Target: antibiotic biosynthesis monooxygenase from Rouxiella aceris

Target sequence: MEVRIVAPLTVKPEFVEEVTQTLLTIVAASREELGCLQYDLHREIGSSNSFIFYERWRSEEAVAQHEDTEHFKHFVSQLEGKLEKIEIKKMKVLA

Starting nanobody, numbered sequentially along the chain: EVQLVESGGGLVQAGGSLRLSCVASGITYPMPVNAWYRQPPGNERDWVATILKDLKVPADSVKGRFTVSRDNAKNTLYLQMNSLEPEDTATYYCWDFRPDIWGQGTLVTVSS

The two are predicted to dock like this:
């Protein structure tokens, strides 16, 4: 069953340029995974430091595999101390 | 659906500590929730802290005092709460208020 994720994050202002590159890198790497159907990064209109990932995955297993990749582990390590907030909202399609 | 049991709340004096637990049942895969939220009496729900792998992000209001952690083998999410203040009084939840994931919450009361 397909899994969708909305992950909003707010980056500390002093790290926005650095973190933007980190976010773009994970997008490119994630899109190469067989289980990835869609992986989009957005910046909220009117904000310099609020971003939203929208992701579609083939299955719960695909999400688990994504989280075990070296690019995901590296991505997480690069965010240490640089975020004001992050949420991960896993969703199932209802309609 | 995922059923959650939050526990570890209670009455504590200011400056004290509590450790909250959130146990998920009916699943055989990693914990489906990764954040704590709280609802102070008569107020809106607030985000408290998120964990993603080893990354831990607390809200500014609890930074340095609260630490989120998890044990995937036990399907348990934890919130270690130190240096408690009366303003931390709230019902704590480990779910994002979606209709298919829910728990009763655990009440924390901090007296001065």
């Amino acid at each position: 069953m397909e899994v969708r994720i909305v992950a909003p994050l707010t980056v500390k202002p002093e790290f926005v340029e650095e973190v933007t590159q980190t976010l773009l890198t994970i997008v490119a790497a994630s899109r190469e995974e067989l289980g990835c159907l869609q992986y989009d990064l957005h910046r909220e209109i009117g904000s310099s430091n609020s971003f939203i990932f929208y992701e579609r995955w083939r299955s719960e297993e695909a999400v688990a595999q994504h989280e075990d990749t070296e690019h995901f582990k590296h991505f997480v390590s690069q965010l240490e101390g640089k975020l004001e907030k992050i949420e991960i909202k896993k969703m199932k399609v209802l309609a | 659906e995922v059923q959650l049991v939050e526990s570890g709340g209670g009455l504590v004096q200011a400056g004290g500590s509590l450790r909250l637990s959130c146990v998920a049942s009916g699943i055989t895969y990693p914990m489906p929730v990764n954040a704590w939220y709280r609802q102070p009496p008569g107020n809106e729900r607030d985000w408290v802290a998120t964990i993603l792998k080893d990354l831990k992000v607390p809200a500014d209001s609890v930074k340095g005092r609260f630490t989120v952690s998890r044990d995937n083998a036990k399907n348990t999410l934890y919130l270690q709460m130190n240096s408690l203040e009366p303003e931390d009084t709230a019902t704590y939840y480990c779910w994002d208020f979606r209709p298919d994931i829910w728990g009763q919450g655990t009440l924390v009361t901090v007296s001065s």

Every structure here is a computed model, and every binding outcome is a prediction drawn from those models rather than a measurement.

## Round 1: L52G + R98H

In the binder, L52 in CDR2 packs against the target's F72, V76 and I88, while R98 in CDR3 hydrogen-bonds to the backbone of target K90. The variant scores far below the starting design, which remains the parent sequence. Its model gives no reliable placement. Glycine probably leaves a hydrophobic patch uncovered, though R98H may share the blame.

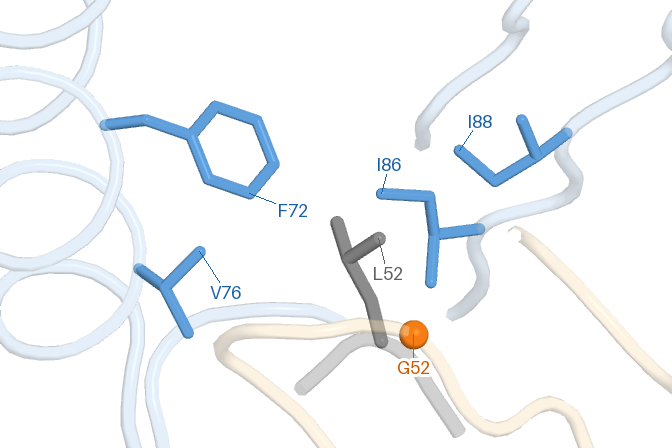
L52G, overlaid on the starting pose near F72, V76, I86 and I88, with the old side chain gray, the new residue orange and the target blue. These views use one predicted model apiece and draw its polar contacts as dashes; the text follows the consensus of the predictions, so the two can differ.

## Round 2: K53Y + P99E

K53 in CDR2 hydrogen-bonds to the backbone of target E67, lies against E67 and F72, and forms a salt bridge with D68. Binder P99 has no lasting contact. This pair scores above the parent sequence and replaces it.

Y53 keeps the hydrogen bond and trades the salt bridge for packing on target F72 and K73, while E99 makes no steady contact. Nearby, binder L52 shifts from F72 to I86, and F97 and R98 pick up target E67 and A64, respectively. An aromatic ring plausibly suits this helix surface, but the two changes are not tested apart.

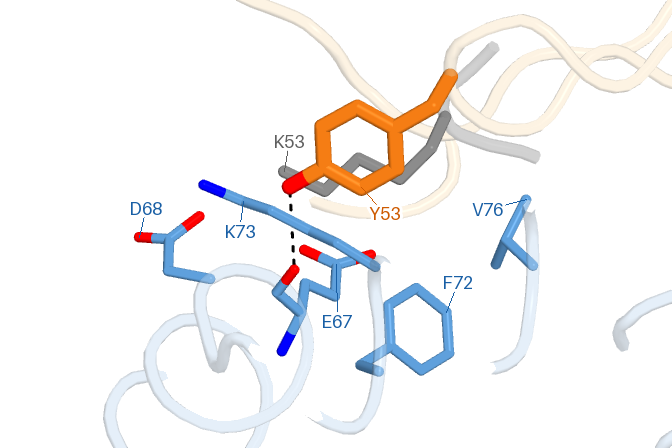
K53Y beside target E67, D68, F72, K73 and V76.

## Round 3: F97R + R98K

F97 in CDR3 nestles among target I5, V63, E67, I88 and K90. Its neighbor R98 touches A64 and pairs with E67 and D68, and both make backbone hydrogen bonds to K90. The result scores far below the parent sequence.

R97 gains salt bridges to target E60 and E67 but sits near the like charge of K90. K98 only grazes the surface, and both backbone bonds disappear. The new charge pairs apparently cannot replace the ring's packing and the lost bonds.

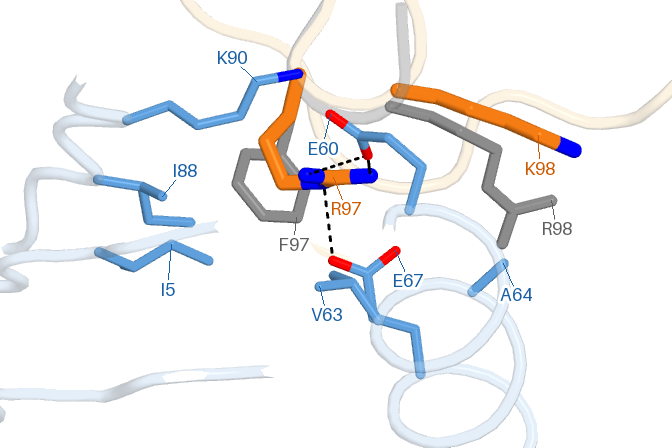
F97R + R98K among target I5, E60, V63, E67, I88 and K90.

## Round 4: V57H + R98W

Binder V57 rests on target L83, K85 and I86, and R98 again holds A64, E67, D68 and K90. With both replaced, the design scores far below the parent sequence. No dependable pose emerges. Either ring could be too bulky for its site, and the cause cannot be assigned.

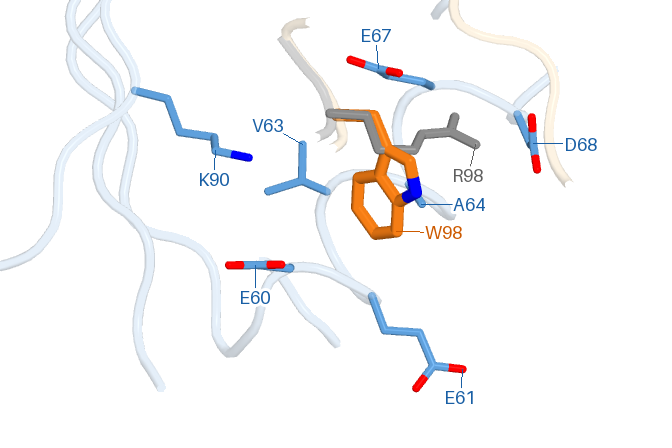
R98W near target E60, A64, E67, D68 and K90.

## Round 5: L52I

Binder L52 now lies against target V76, I86 and I88. Isoleucine scores above it and is carried forward. I52 keeps V76 and I88 and reaches F72 in place of I86. Since size and hydrophobicity hardly differ, the likely gain is in shape, with the branch closer to the backbone fitting better against the target's helix.

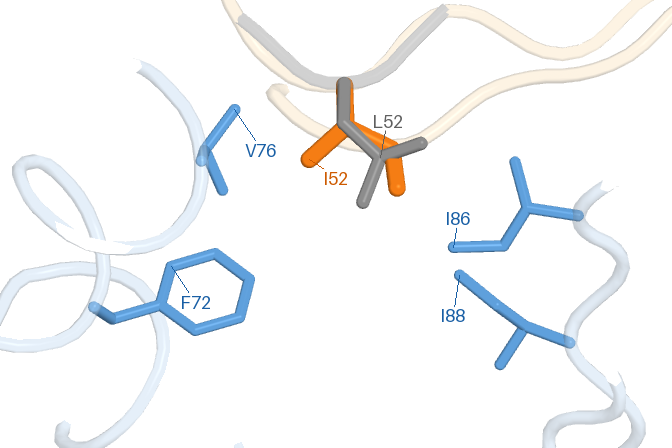
L52I among target F72, V76, I86 and I88.

## Round 6: L55V + D100F

L55 in CDR2 covers target V76 and L79, and D100 in CDR3 leans on K90. The combination scores below the parent sequence. V55 holds V76 but exchanges L79 for E80, while F100 still touches K90. The shorter valine may miss a useful hydrophobic partner, and removing an acid beside a lysine could also cost something.

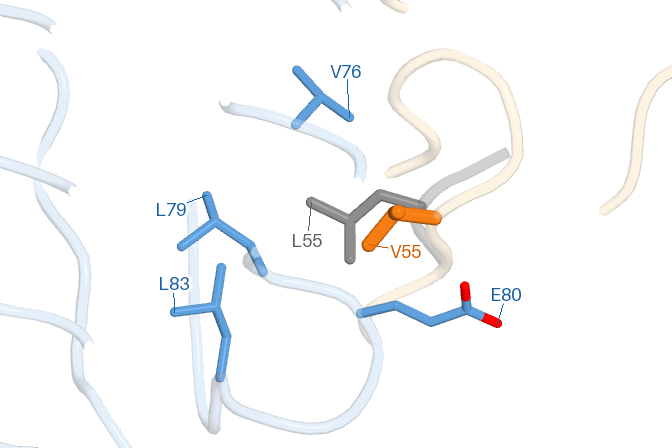
L55V near target V76, L79, E80 and L83.

## Round 7: V33N + Y53G

V33 in CDR1 only brushes target E67 and I88. Binder Y53 packs on F72 and K73 and hydrogen-bonds to the E67 backbone. This variant scores far below the parent sequence.

N33 adds a hydrogen bond to E67, but G53 loses hold of the target. Binder P32 also leaves E67, and R98 lets go of A64 and D68. Removing the tyrosine probably undermines the grip on this helix.

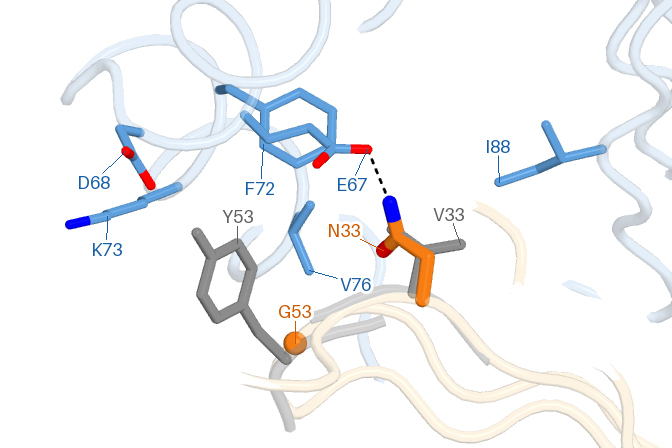
V33N + Y53G near target E67, D68, F72, K73 and I88.

## Round 8: V33N + R98T

The lightly engaged V33 changes again, now alongside R98, which contacts target A64, E67, D68 and K90. The pair scores below the parent sequence. N33 again bonds to E67 as binder P32 loses that contact, and T98 keeps only the backbone bond to K90. The milder drop than in round 7 suggests that the tyrosine matters more than the arginine.

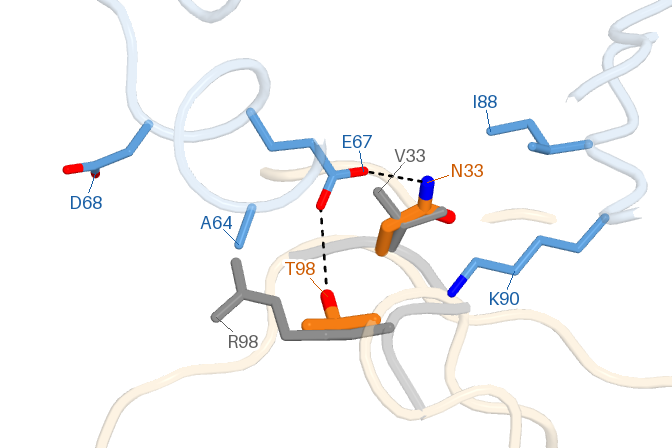
V33N + R98T beside target A64, E67, D68, I88 and K90.

## Round 9: Y53R + L55H

Binder Y53 sits on target F72 and K73 and bonds to the E67 backbone, while L55 covers V76 and L79. Changing both gives a design that scores far below the parent sequence. The model cannot place it with confidence. Polar side chains may suit this largely hydrophobic face poorly, and arginine could be repelled by K73.

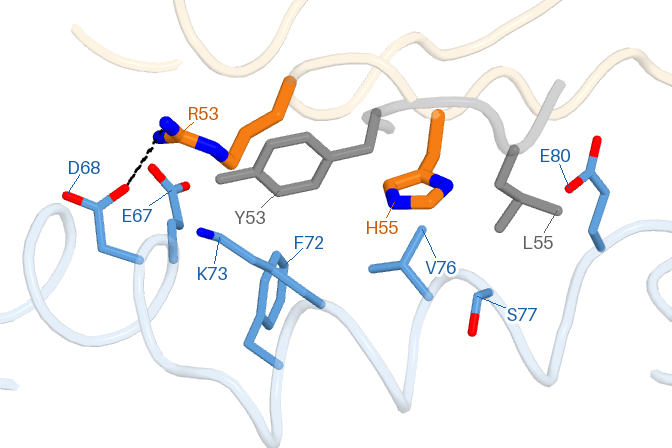
Y53R + L55H near target E67, F72, K73, V76 and E80.

## Round 10: T50A + L55I

T50 in CDR2 packs on target I86 and hydrogen-bonds to its backbone, and binder L55 touches V76 and L79. Modest as the changes look, the variant scores far below the parent sequence, and no trustworthy pose results. Alanine lacks the hydroxyl that probably anchors the binder to the target's strand, although isoleucine may also fit badly at 55.

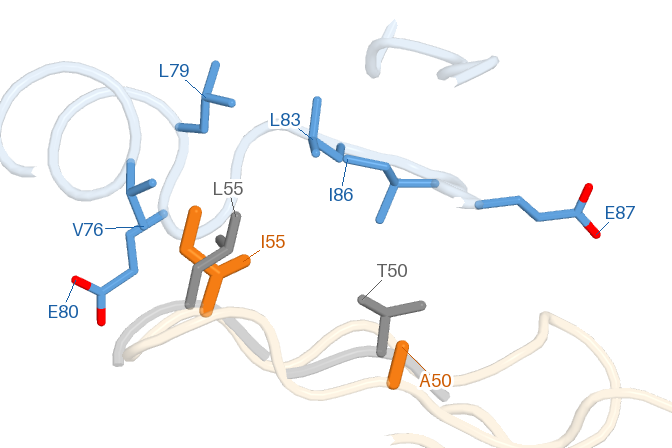
T50A + L55I near target V76, L79, L83 and I86.

## Round 11: Y53H + D100I

Binder Y53 engages target E67, F72 and K73, and D100 touches K90. This design scores far below the parent sequence.

Both new residues keep the same partners, so their own contacts do not explain the drop. Elsewhere, binder V33 gains I88 and L52's replacement, I52, gains I86, but W95 leaves I88 and F97 leaves V63 and E67. A loosened CDR3 may be responsible.

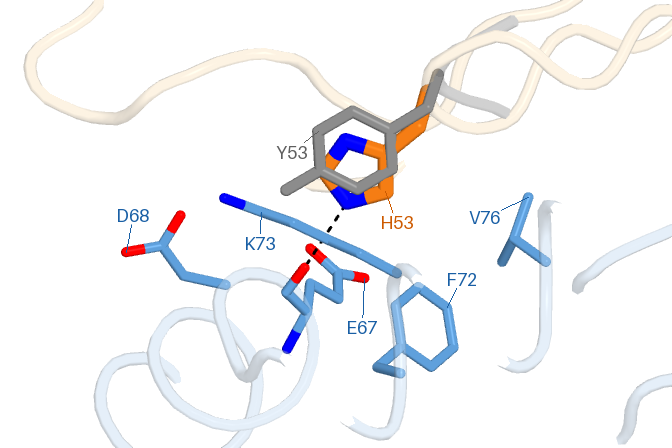
Y53H beside target E67, D68, F72, K73 and V76.

## Round 12: P32R + V57M

P32 in CDR1 rests against target E67, and binder V57 against L83, K85 and I86. The changed design scores far below the parent sequence. Yet R32 makes a salt bridge with D68, and M57 adds E84 to the old partners. These contacts leave the loss unexplained, though long, flexible side chains may be costly to hold in place.

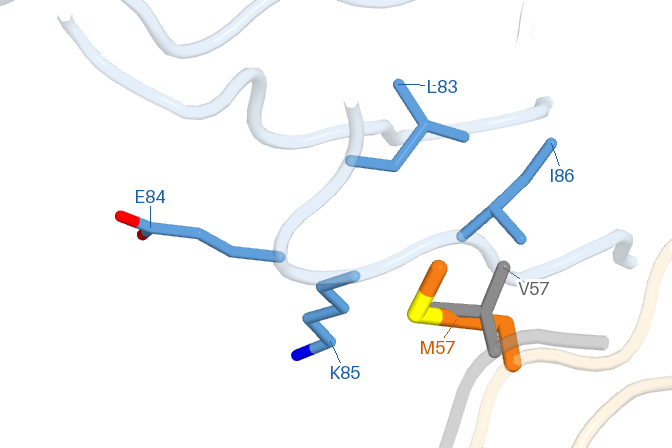
V57M against target L83, E84, K85 and I86.

## Round 13: P32I + V33I

Binder P32 contacts target E67, while V33 just skims E67 and I88. The double isoleucine scores above the parent sequence and takes its place.

I32 touches E67 and D68 only lightly, but I33 packs against both E67 and I88. Binder Y37 adds packing on E87, and R98 gives up A64 and D68. The extra carbon at 33 may fill a gap, though losing the proline could also help the loop settle.

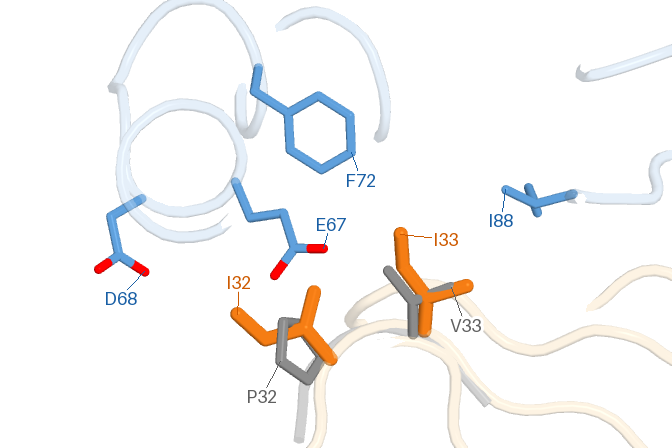
P32I + V33I near target E67, D68, F72 and I88.

## Round 14: R98Q

Binder R98 now has a salt bridge to target E67 and its backbone bond to K90. Glutamine scores about level with the parent sequence, which is kept. Q98 retains the backbone bond, while the salt bridge and binder I33's packing on E67 both go. The positive charge therefore seems dispensable in this design.

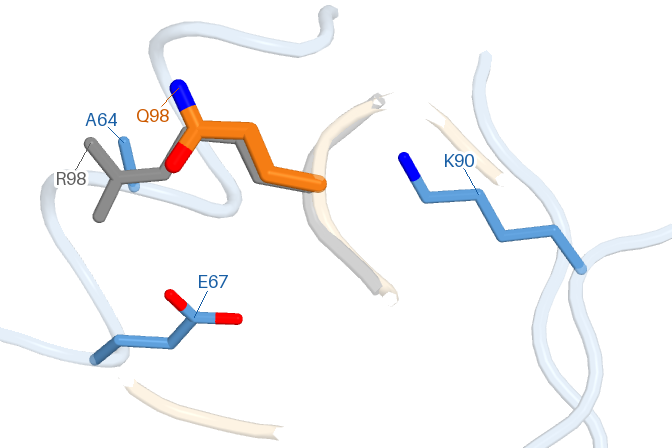
R98Q near target A64, E67 and K90.

## Round 15: L55E

Binder L55 still covers target V76 and L79. With glutamate there, the design scores below the parent sequence. E55 moves to E80 and hydrogen-bonds to the G81 backbone, while binder Y53 picks up V76. Giving up hydrophobic packing to put one acid beside another is probably a poor trade.

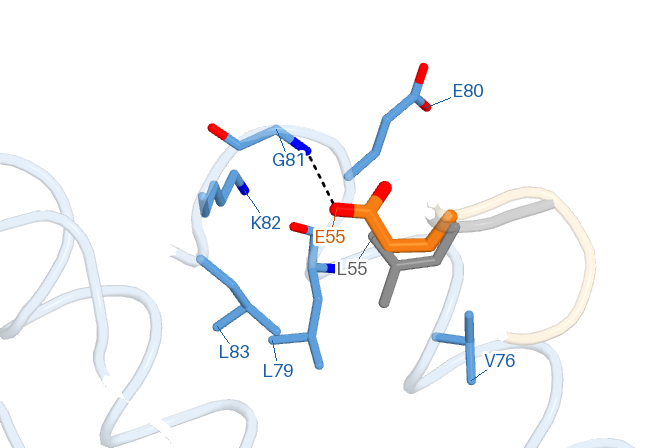
L55E near target V76, L79, E80 and G81.

## Round 16: I52F

Binder I52 packs on target F72 and V76. Phenylalanine scores below the parent sequence and is dropped. F52 keeps both partners and adds I86, and binder Y53 gains V76, but I33 loses E67. The larger ring may push its neighbors out of their preferred fit.

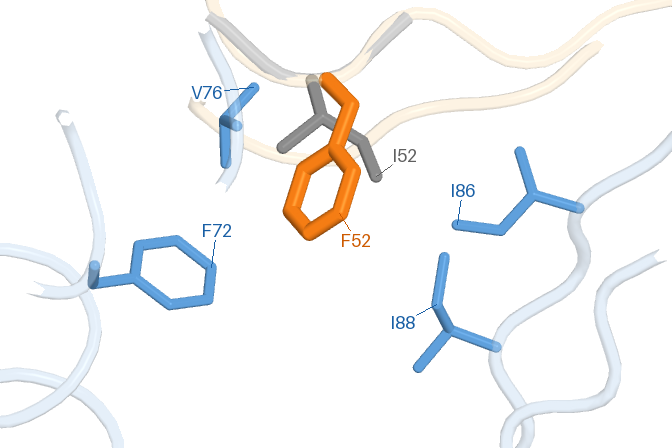
I52F among target F72, V76, I86 and I88.

## The best design and what the target wants

The best design comes from round 13 and carries P32I + V33I + L52I + K53Y + P99E. It scores far above the starting nanobody, with a confidently modelled interface.

Final sequence: EVQLVESGGGLVQAGGSLRLSCVASGITYPMIINAWYRQPPGNERDWVATIIYDLKVPADSVKGRFTVSRDNAKNTLYLQMNSLEPEDTATYYCWDFREDIWGQGTLVTVSS

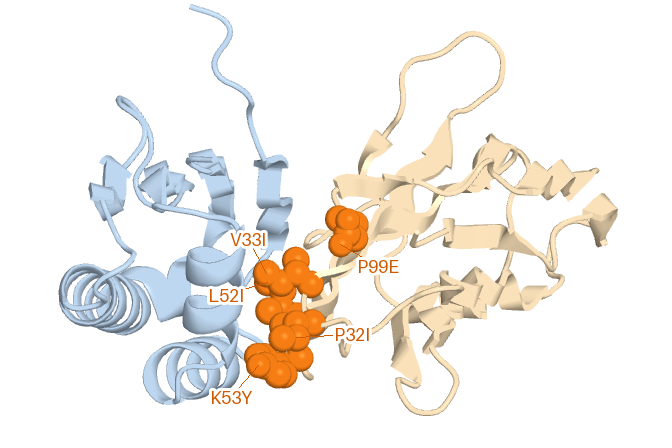
The final complex, with the target pale blue, the binder pale orange and side chains that differ from the start as orange spheres.

The predictions favor close hydrophobic packing, secured by backbone hydrogen bonds. On the target's F72 to L79 helix face, they prefer isoleucine at binder position 52, tyrosine at 53 and leucine at 55. Along target L83 to I88, the favored design keeps threonine at 50 for its bond to I86 and a compact valine at 57, supported by framework Y37 and W47, which are never varied.

Around target I88 and K90, the models favor isoleucine at binder 33, paired with I32, and retain the aromatic W95 and F97. Backbone bonds from 97 and 98 to K90 persist in the best design, with glutamine serving about as well as arginine at 98.

The predictions discourage phenylalanine at 52 and an acid at 55. From paired changes, and so less certainly, they also discourage glycine at 52 or 53, alanine at 50, larger residues at 57 and replacing D100 with a hydrophobic residue. Although the target offers several acids, trading packing for new salt bridges does not improve predicted binding.